# Fitting a minibinder to a PIN domain-containing protein

The binder covers a mostly helical surface of its target, a PIN domain-containing protein. Tyrosines and a tryptophan form an aromatic patch there, beside leucines and acidic side chains that extend into nearby loops. The 71-residue minibinder meets this surface with two helices and the loop between them. Nothing here comes from measurement: structures and outcomes alike are predictions.

Target sequence: MTAEHDNPPIRLVLDRSALLAYLTGSVHVGETLHEVIEDRNRFGVTAVTAAEALAVVADSKDRRALHRLLALDACVVLPTDGESWQELSYWRTYTGRADLATTVLACLDHDATILTQENRYGDGDLPVIFMPI

Starting binder sequence: SVEREFFHRLVMAIFRLRKGGNPALRELFRRAFRRLSDLIGENIDNPNVRAMADPLLDELIQELREFVAAQ

Backbone model:
Amino acid sequence: MTAEHDNPPIRLVLDRSALLAYLTGSVHVGETLHEVIEDRNRFGVTAVTAAEALAVVADSKDRRALHRLLALDACVVLPTDGESWQELSYWRTYTGRADLATTVLACLDHDATILTQENRYGDGDLPVIFMPI
Amino acid sequence: SVEREFFHRLVMAIFRLRKGGNPALRELFRRAFRRLSDLIGENIDNPNVRAMADPLLDELIQELREFVAAQ
Repeated sequence: MTAEHDNPPIRLVLDRSALLAYLTGSVHVGETLHEVIEDRNRFGVTAVTAAEALAVVADSKDRRALHRLLALDACVVLPTDGESWQELSYWRTYTGRADLATTVLACLDHDATILTQENRYGDGDLPVIFMPI
Repeated sequence: SVEREFFHRLVMAIFRLRKGGNPALRELFRRAFRRLSDLIGENIDNPNVRAMADPLLDELIQELREFVAAQ
């Protein structure tokens, strides 16, 4: 395996709560994303998470801001591998929500850290940056 | 539950073996997860499922460790 032409690594995966916090102007989320971009790395949002976030955001200004975030070069909208369905089922039960489960899979697939305001990932089991309100 | 306990142990093994997103290690983990999930699911009502799952989990964790050691 060579690393000569690899894309910048995905260091951070945002769940729905982190996306919503970004839209409400969280300085913590904004600065964390800025650091990823300054380091020339990327951050990820799973397709299910993006869809769930768009479904709950009613304000047109916030919906446009979400689209802009997801369109950044540093942002990757991540698929969920269908062959991981048994693992997805486990994480759905563990976290209580399917979108959070896809975020965990992305975390494991990319050796990334989850950015969240939710206490759904266990106590020390997963690499999480918890952003209090 | 039996499922949560055993999968937690498997997940913790992969975190200790994580090497910057190694695709081959990740694929081996997915296969280990499937084998354990199939055993537990096929025997979900069997009172002996714990006794069946424990040695399989030990085998699966050892396979992960041996893979990493060979890298």

Every replacement is in the binder. Each mutant is made from the best design so far and compared with it.

## The first helix and its surroundings

Binder Met12, in the first helix, rests against target Asp125. What does Met12Leu do?

The mutant is predicted to bind more weakly, and no reliable pose emerges. Branched leucine may fit this spot less easily than flexible methionine.

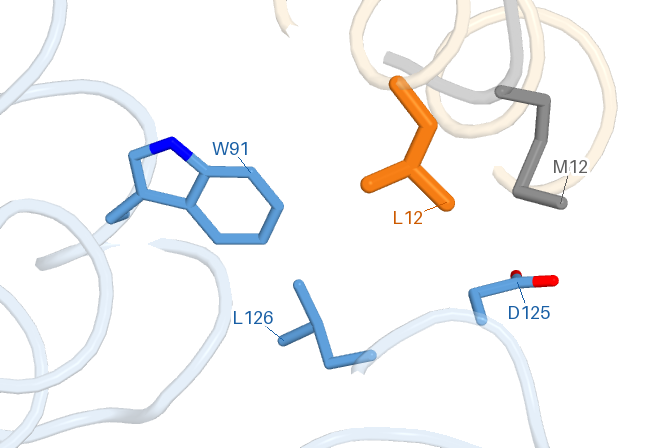
Met12Leu near target Trp91, Asp125 and Leu126, with the old side chain gray, the new one orange and target residues blue. Each close-up shows one of several predicted models, with close polar atoms joined by dashes; the text follows the consensus of the predictions, so the two can differ.

Earlier in that helix, Glu3 has no steady partner, while Arg4 lies against target Tyr94. How do Glu3Asp and Arg4Ala fare together?

Predicted affinity decreases, and the binder's placement becomes uncertain. Alanine probably cannot reach the tyrosine, though aspartate, a poorer helix former than glutamate, could also contribute.

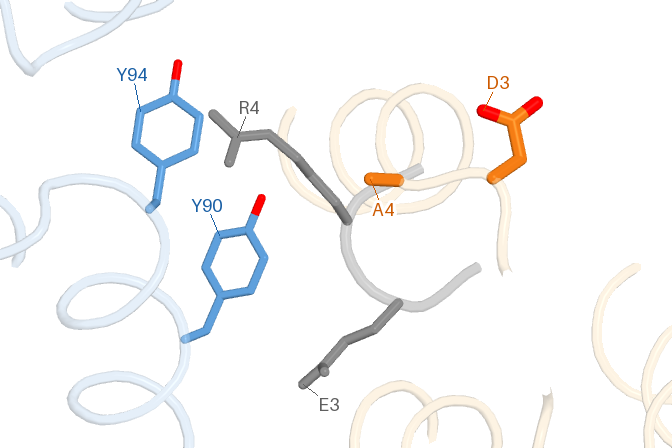
Glu3Asp and Arg4Ala with target Tyr90 and Tyr94.

Binder His8 touches target Asp125. Arg26, in the second helix, forms salt bridges with target Glu87 and Asp109 and leans on Leu108. What follows from His8Phe with Arg26Met?

Predicted binding is reduced, with no dependable model of the complex. Methionine cannot form salt bridges, but that loss cannot be separated from the effect of the bulkier ring at position 8.

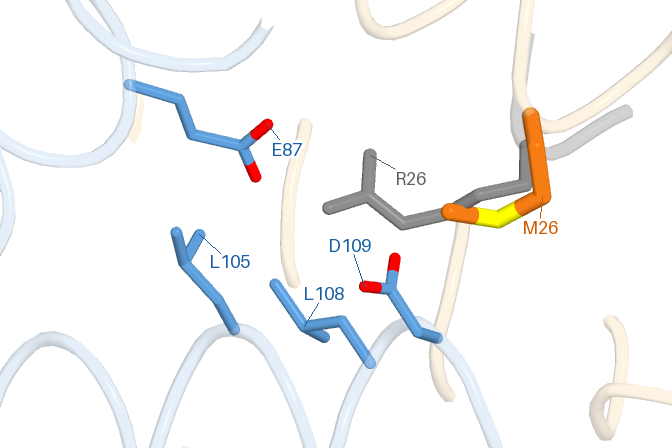
Arg26Met overlaid on the earlier pose, with target Glu87, Leu108 and Asp109.

Binder Phe15, in the first helix, sits against target Leu108, Asp125, Leu126 and Pro127. How does Phe15Met compare?

It is a poorer predicted binder and has no settled pose. Methionine is also nonpolar, so shape or flexibility may matter here.

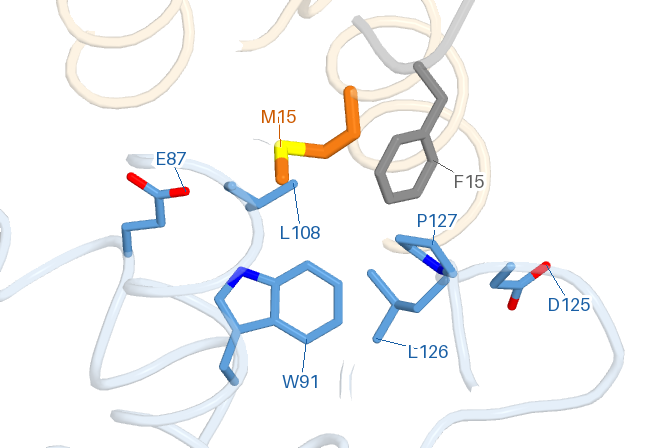
Phe15Met overlaid on the earlier pose, with target Leu108, Asp125, Leu126 and Pro127.

## The loop and its flanking helices

Arg18, in the binder's loop, makes a salt bridge with target Asp111. What is the effect of Arg18Lys?

Predicted binding is essentially unchanged, and Arg18 stays. The lysine makes no lasting contact, which suggests that this bridge contributes little.

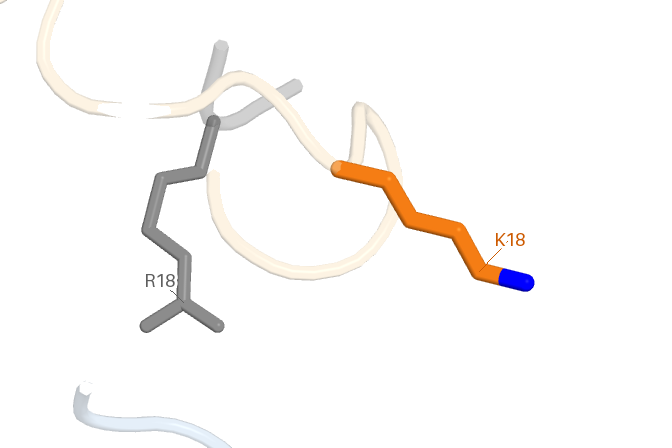
Arg18Lys with the old binder overlaid on the new pose and no target residue near enough to draw.

In the first helix, Phe7 lies against target Tyr90. What happens with Phe7Ile?

Predicted affinity falls, and the new contacts cannot be assigned. Isoleucine branches next to the backbone and may lack the reach to meet the tyrosine well.

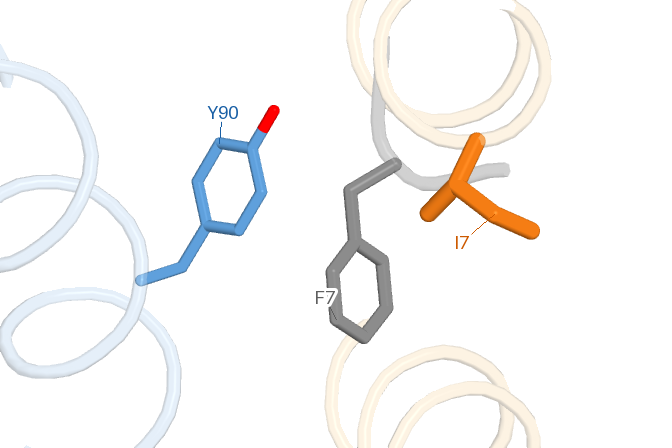
Phe7Ile beside target Tyr90.

Binder Arg4 touches target Tyr94, while Arg30, in the second helix, hydrogen-bonds to target Ser84 and pairs with Asp109. What comes of combining Arg4Ala and Arg30Tyr?

The mutant is predicted to bind more weakly and cannot be placed reliably. A shortened side chain at position 4 and a lost charge at position 30 are both plausible causes.

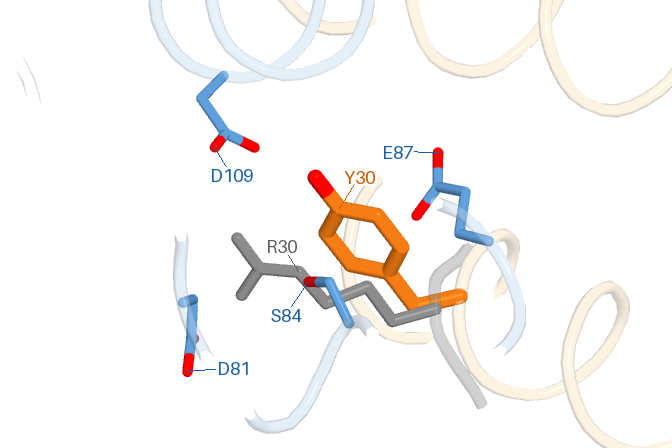
Arg30Tyr overlaid on the earlier pose, with target Ser84, Glu87 and Asp109.

Binder Phe15 still covers target Leu108 and the stretch from Asp125 to Pro127. What does Phe15Leu do?

Predicted binding is improved, and this becomes the best design so far. Leu15 only grazes target Trp91, Leu108 and Asp125. Elsewhere, binder His8 gains packing and a hydrogen bond with target Tyr90, binder Arg4 reaches target Thr93, and binder Met12 loses its packing against target Asp125. Leucine, smaller than phenylalanine and more compact than methionine, may let the helix settle toward the aromatic patch.

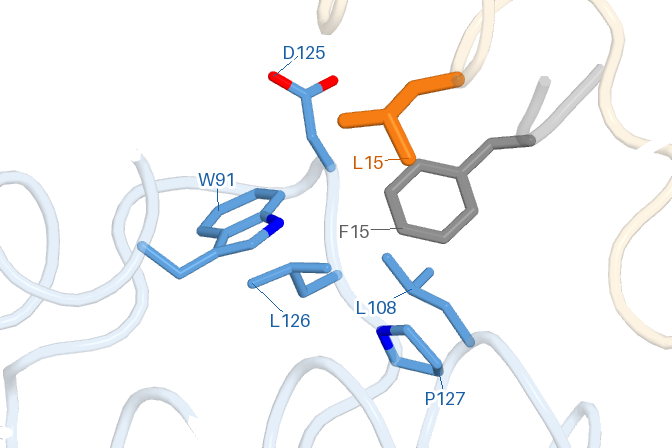
Phe15Leu among target Trp91, Leu108, Asp125, Leu126 and Pro127.

## The second helix and the acidic patch

With Leu15 carried forward, binder Arg26 still bridges target Glu87 and Asp109 and touches Leu108. How does Arg26Glu fare?

Predicted affinity decreases sharply, leaving no trustworthy pose. The likely reason is that a negative charge between two acidic residues turns attraction into repulsion.

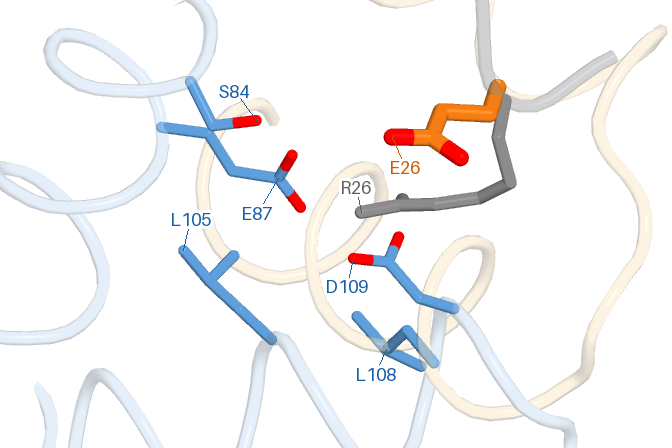
Arg26Glu overlaid on the earlier pose, with target Glu87, Leu108 and Asp109.

Binder Arg30 bonds to target Ser84 and Asp109, and Phe33, a turn along the helix, covers target Gln86 and Glu87. What do Arg30Gln and Phe33His do together?

They give a far poorer predicted binder, whose position is unresolved. The pair removes a positive charge and a broad nonpolar face, and either loss could be responsible.

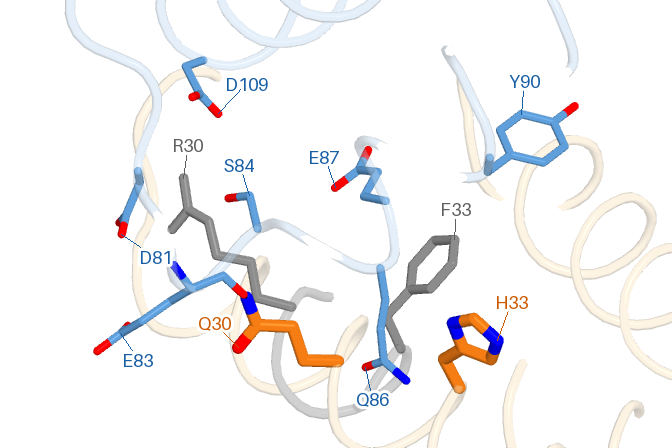
Arg30Gln and Phe33His with target Ser84, Gln86, Glu87 and Asp109.

Phe29, also in the second helix, rests on target Glu87. What is the result of Phe29Asn?

Predicted binding is greatly reduced, and no clear docking arrangement remains. Small, polar asparagine probably cannot replace the ring's packing, whether against the target or within the binder.

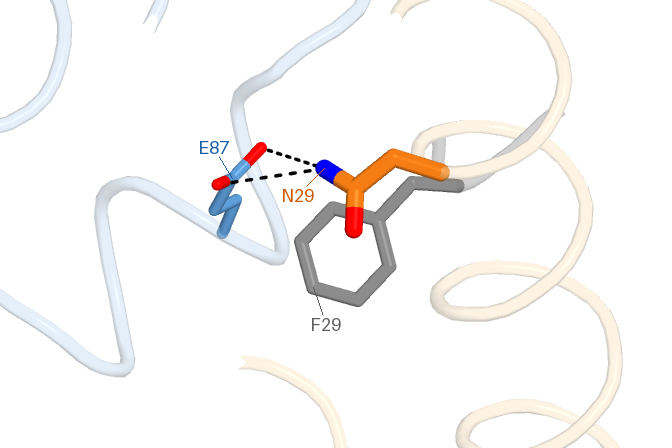
Phe29Asn beside target Glu87.

Gly20, in the binder's loop, brushes target Leu108 and Asp111, while binder Arg26 pairs with target Glu87 and Asp109. What about Gly20Val with Arg26His?

The mutant is predicted to bind much more weakly, with uncertain contacts. Valine may strain or crowd the loop, and histidine, short and mostly neutral, is unlikely to preserve the bridges. Their shares are unknown.

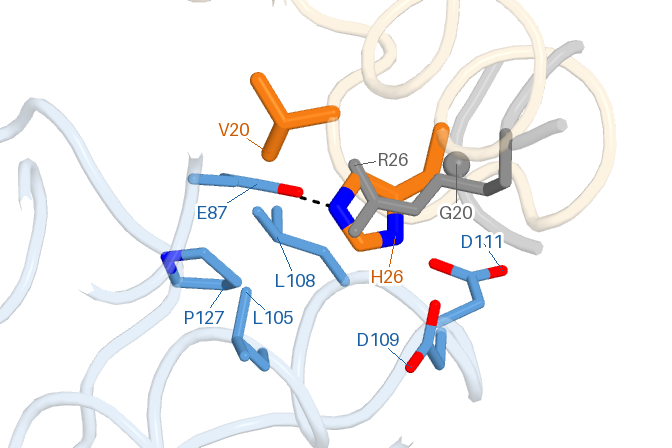
Gly20Val and Arg26His with target Glu87, Leu108, Asp109 and Asp111.

Arg26Trp alters the same bridging residue, and Phe33Ser alters the binder ring that covers target Gln86 and Glu87. How does this pair compare?

Predicted affinity drops steeply, and the complex has no reliable geometry. Tryptophan offers bulk without charge and serine offers little packing surface, so both may contribute.

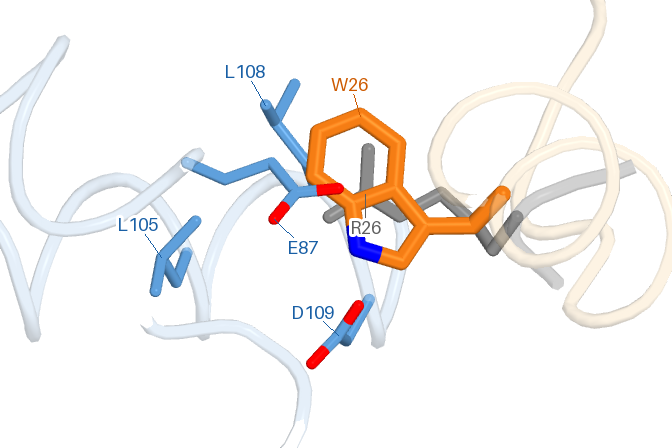
Arg26Trp with target Glu87, Leu105, Leu108 and Asp109.

## The aromatic patch and its neighbors

Binder Phe7 still lies against target Tyr90. What happens with Phe7Gln?

The mutant is predicted to bind much more tightly and becomes the best design so far. Gln7 keeps the contact with target Tyr90. Hydrogen bonds appear from the backbone of binder Gly21 to target Asp111, and from binder Asp38 to target Gln86. Binder Glu27 no longer sits near the like charge of target Glu83, although binder Arg30 loses its bond to target Ser84. Glutamine, slimmer than phenylalanine and longer than isoleucine, may reach the tyrosine while letting the whole binder seat better.

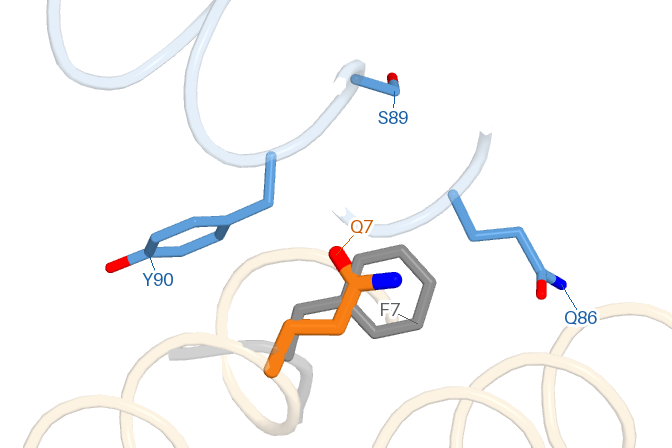
Phe7Gln with target Gln86, Ser89 and Tyr90.

In the design carrying Gln7 and Leu15, Arg4 touches target Thr93 and binder Arg30 pairs with target Asp109. What do Arg4Tyr and Arg30Lys do together?

Predicted affinity increases greatly, and both replacements are carried forward. Tyr4 lies against target Tyr90 and Thr93, binder Lys30 keeps the salt bridge, and binder His8 gains contact with target Tyr94. Added aromatic packing is a plausible explanation, but neither replacement is tested alone.

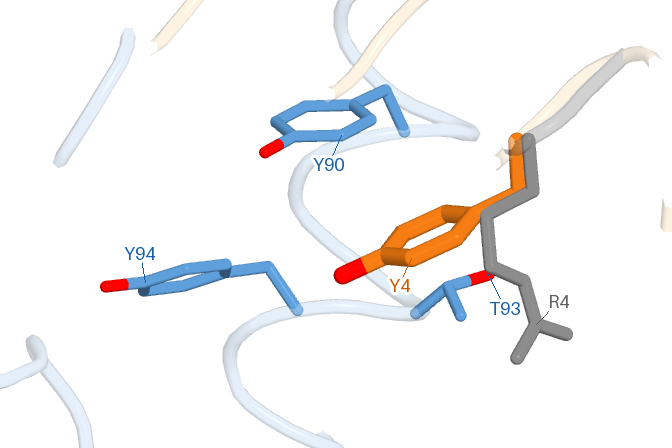
Arg4Tyr with target Tyr90, Thr93 and Tyr94.

Binder Met12 now skims target Tyr90, Tyr94 and Asp125. What is the effect of Met12Val?

Predicted binding is about the same, so Met12 stays. Valine has no steady contact. The contrast with Met12Leu may reflect the changed background, since methionine sits more firmly against the target in the starting design.

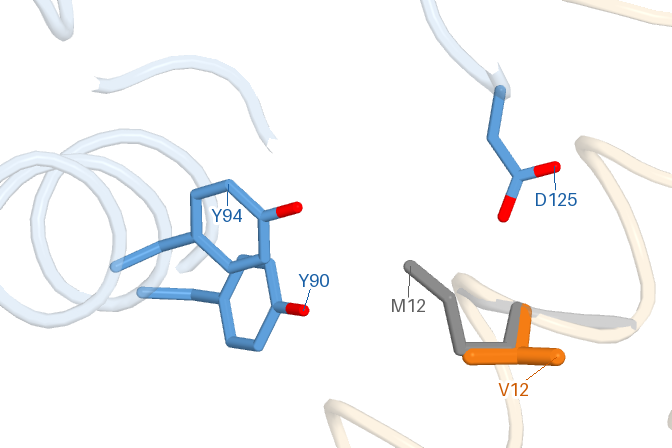
Met12Val with target Tyr90, Tyr94 and Asp125.

Val11, in the first helix, nestles against target Tyr90 and Trp91. How does Val11Thr fare?

Predicted affinity hardly moves, and Val11 is retained. Threonine keeps both contacts, while binder Leu15 gains packing against target Trp91. Its valine-like shape probably explains the tolerance.

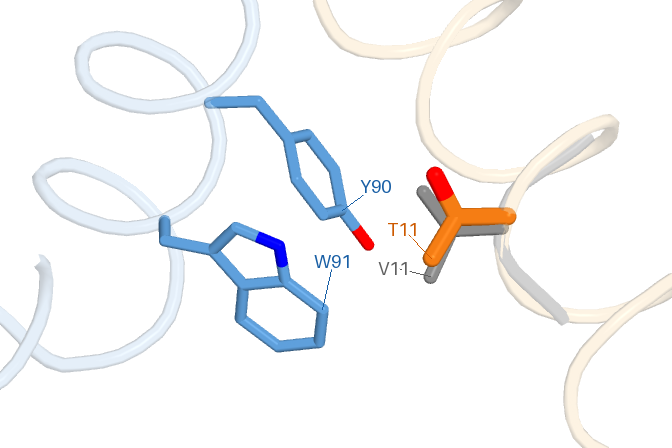
Val11Thr with target Tyr90 and Trp91.

Arg34, in the second helix, lightly touches target Gln86. What does Arg34Leu do?

The mutant is a poorer predicted binder, so Arg34 stays. Leucine makes the same glancing contact, which leaves the result unexplained.

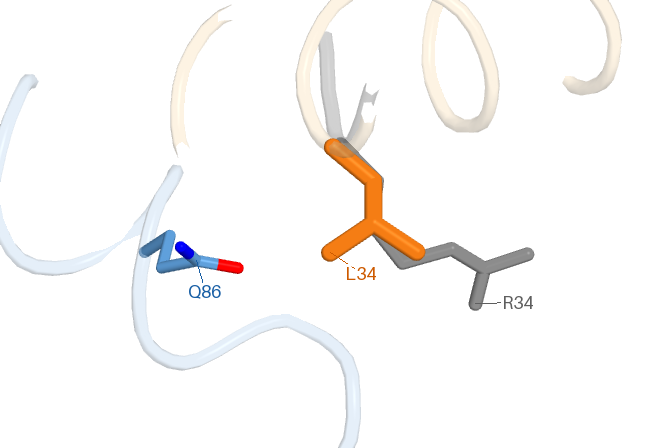
Arg34Leu beside target Gln86.

## The whole interface

The best design overall carries Arg4Tyr, Phe7Gln, Phe15Leu and Arg30Lys. It is predicted to bind far more tightly than the start, and its interface is modelled with confidence.

Final binder sequence: SVEYEFQHRLVMAILRLRKGGNPALRELFKRAFRRLSDLIGENIDNPNVRAMADPLLDELIQELREFVAAQ

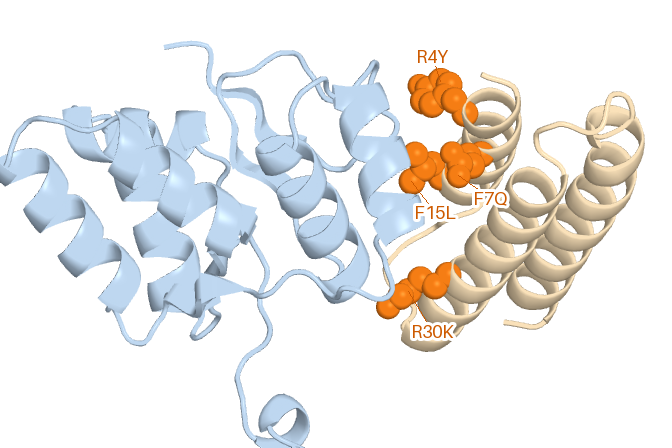
The final complex, with the target pale blue, the binder pale orange and side chains that differ from the start as orange spheres.

The predictions favor a first helix that fits closely around target Tyr90, Trp91, Thr93 and Tyr94. That fit uses tyrosine at binder position 4, glutamine at 7, a hydrogen-bonding histidine at 8 and a small branched residue, valine or threonine, at 11. At position 15, which finally rests on target Asp125 and Leu126, leucine is preferred to phenylalanine or methionine.

In the second helix, they favor positive charge facing the acidic patch: Arg26 for target Glu87 and Asp109, and Lys30 for target Asp109. They also support keeping binder Phe29, Phe33 and Arg34, although positions 30 and 33 change only in paired replacements. Binder Ser37 and Asp38 meet target Gln86, and the loop backbone bonds to target Asp111. Position 18 tolerates lysine, and position 12 tolerates valine in the final background.

The predictions argue most clearly against a negative charge at position 26 and a small polar residue at 29, and they also disfavor isoleucine at 7. Every mutant that gives up the positive charge at 26 or 30 has lower predicted affinity, so both charges are best preserved.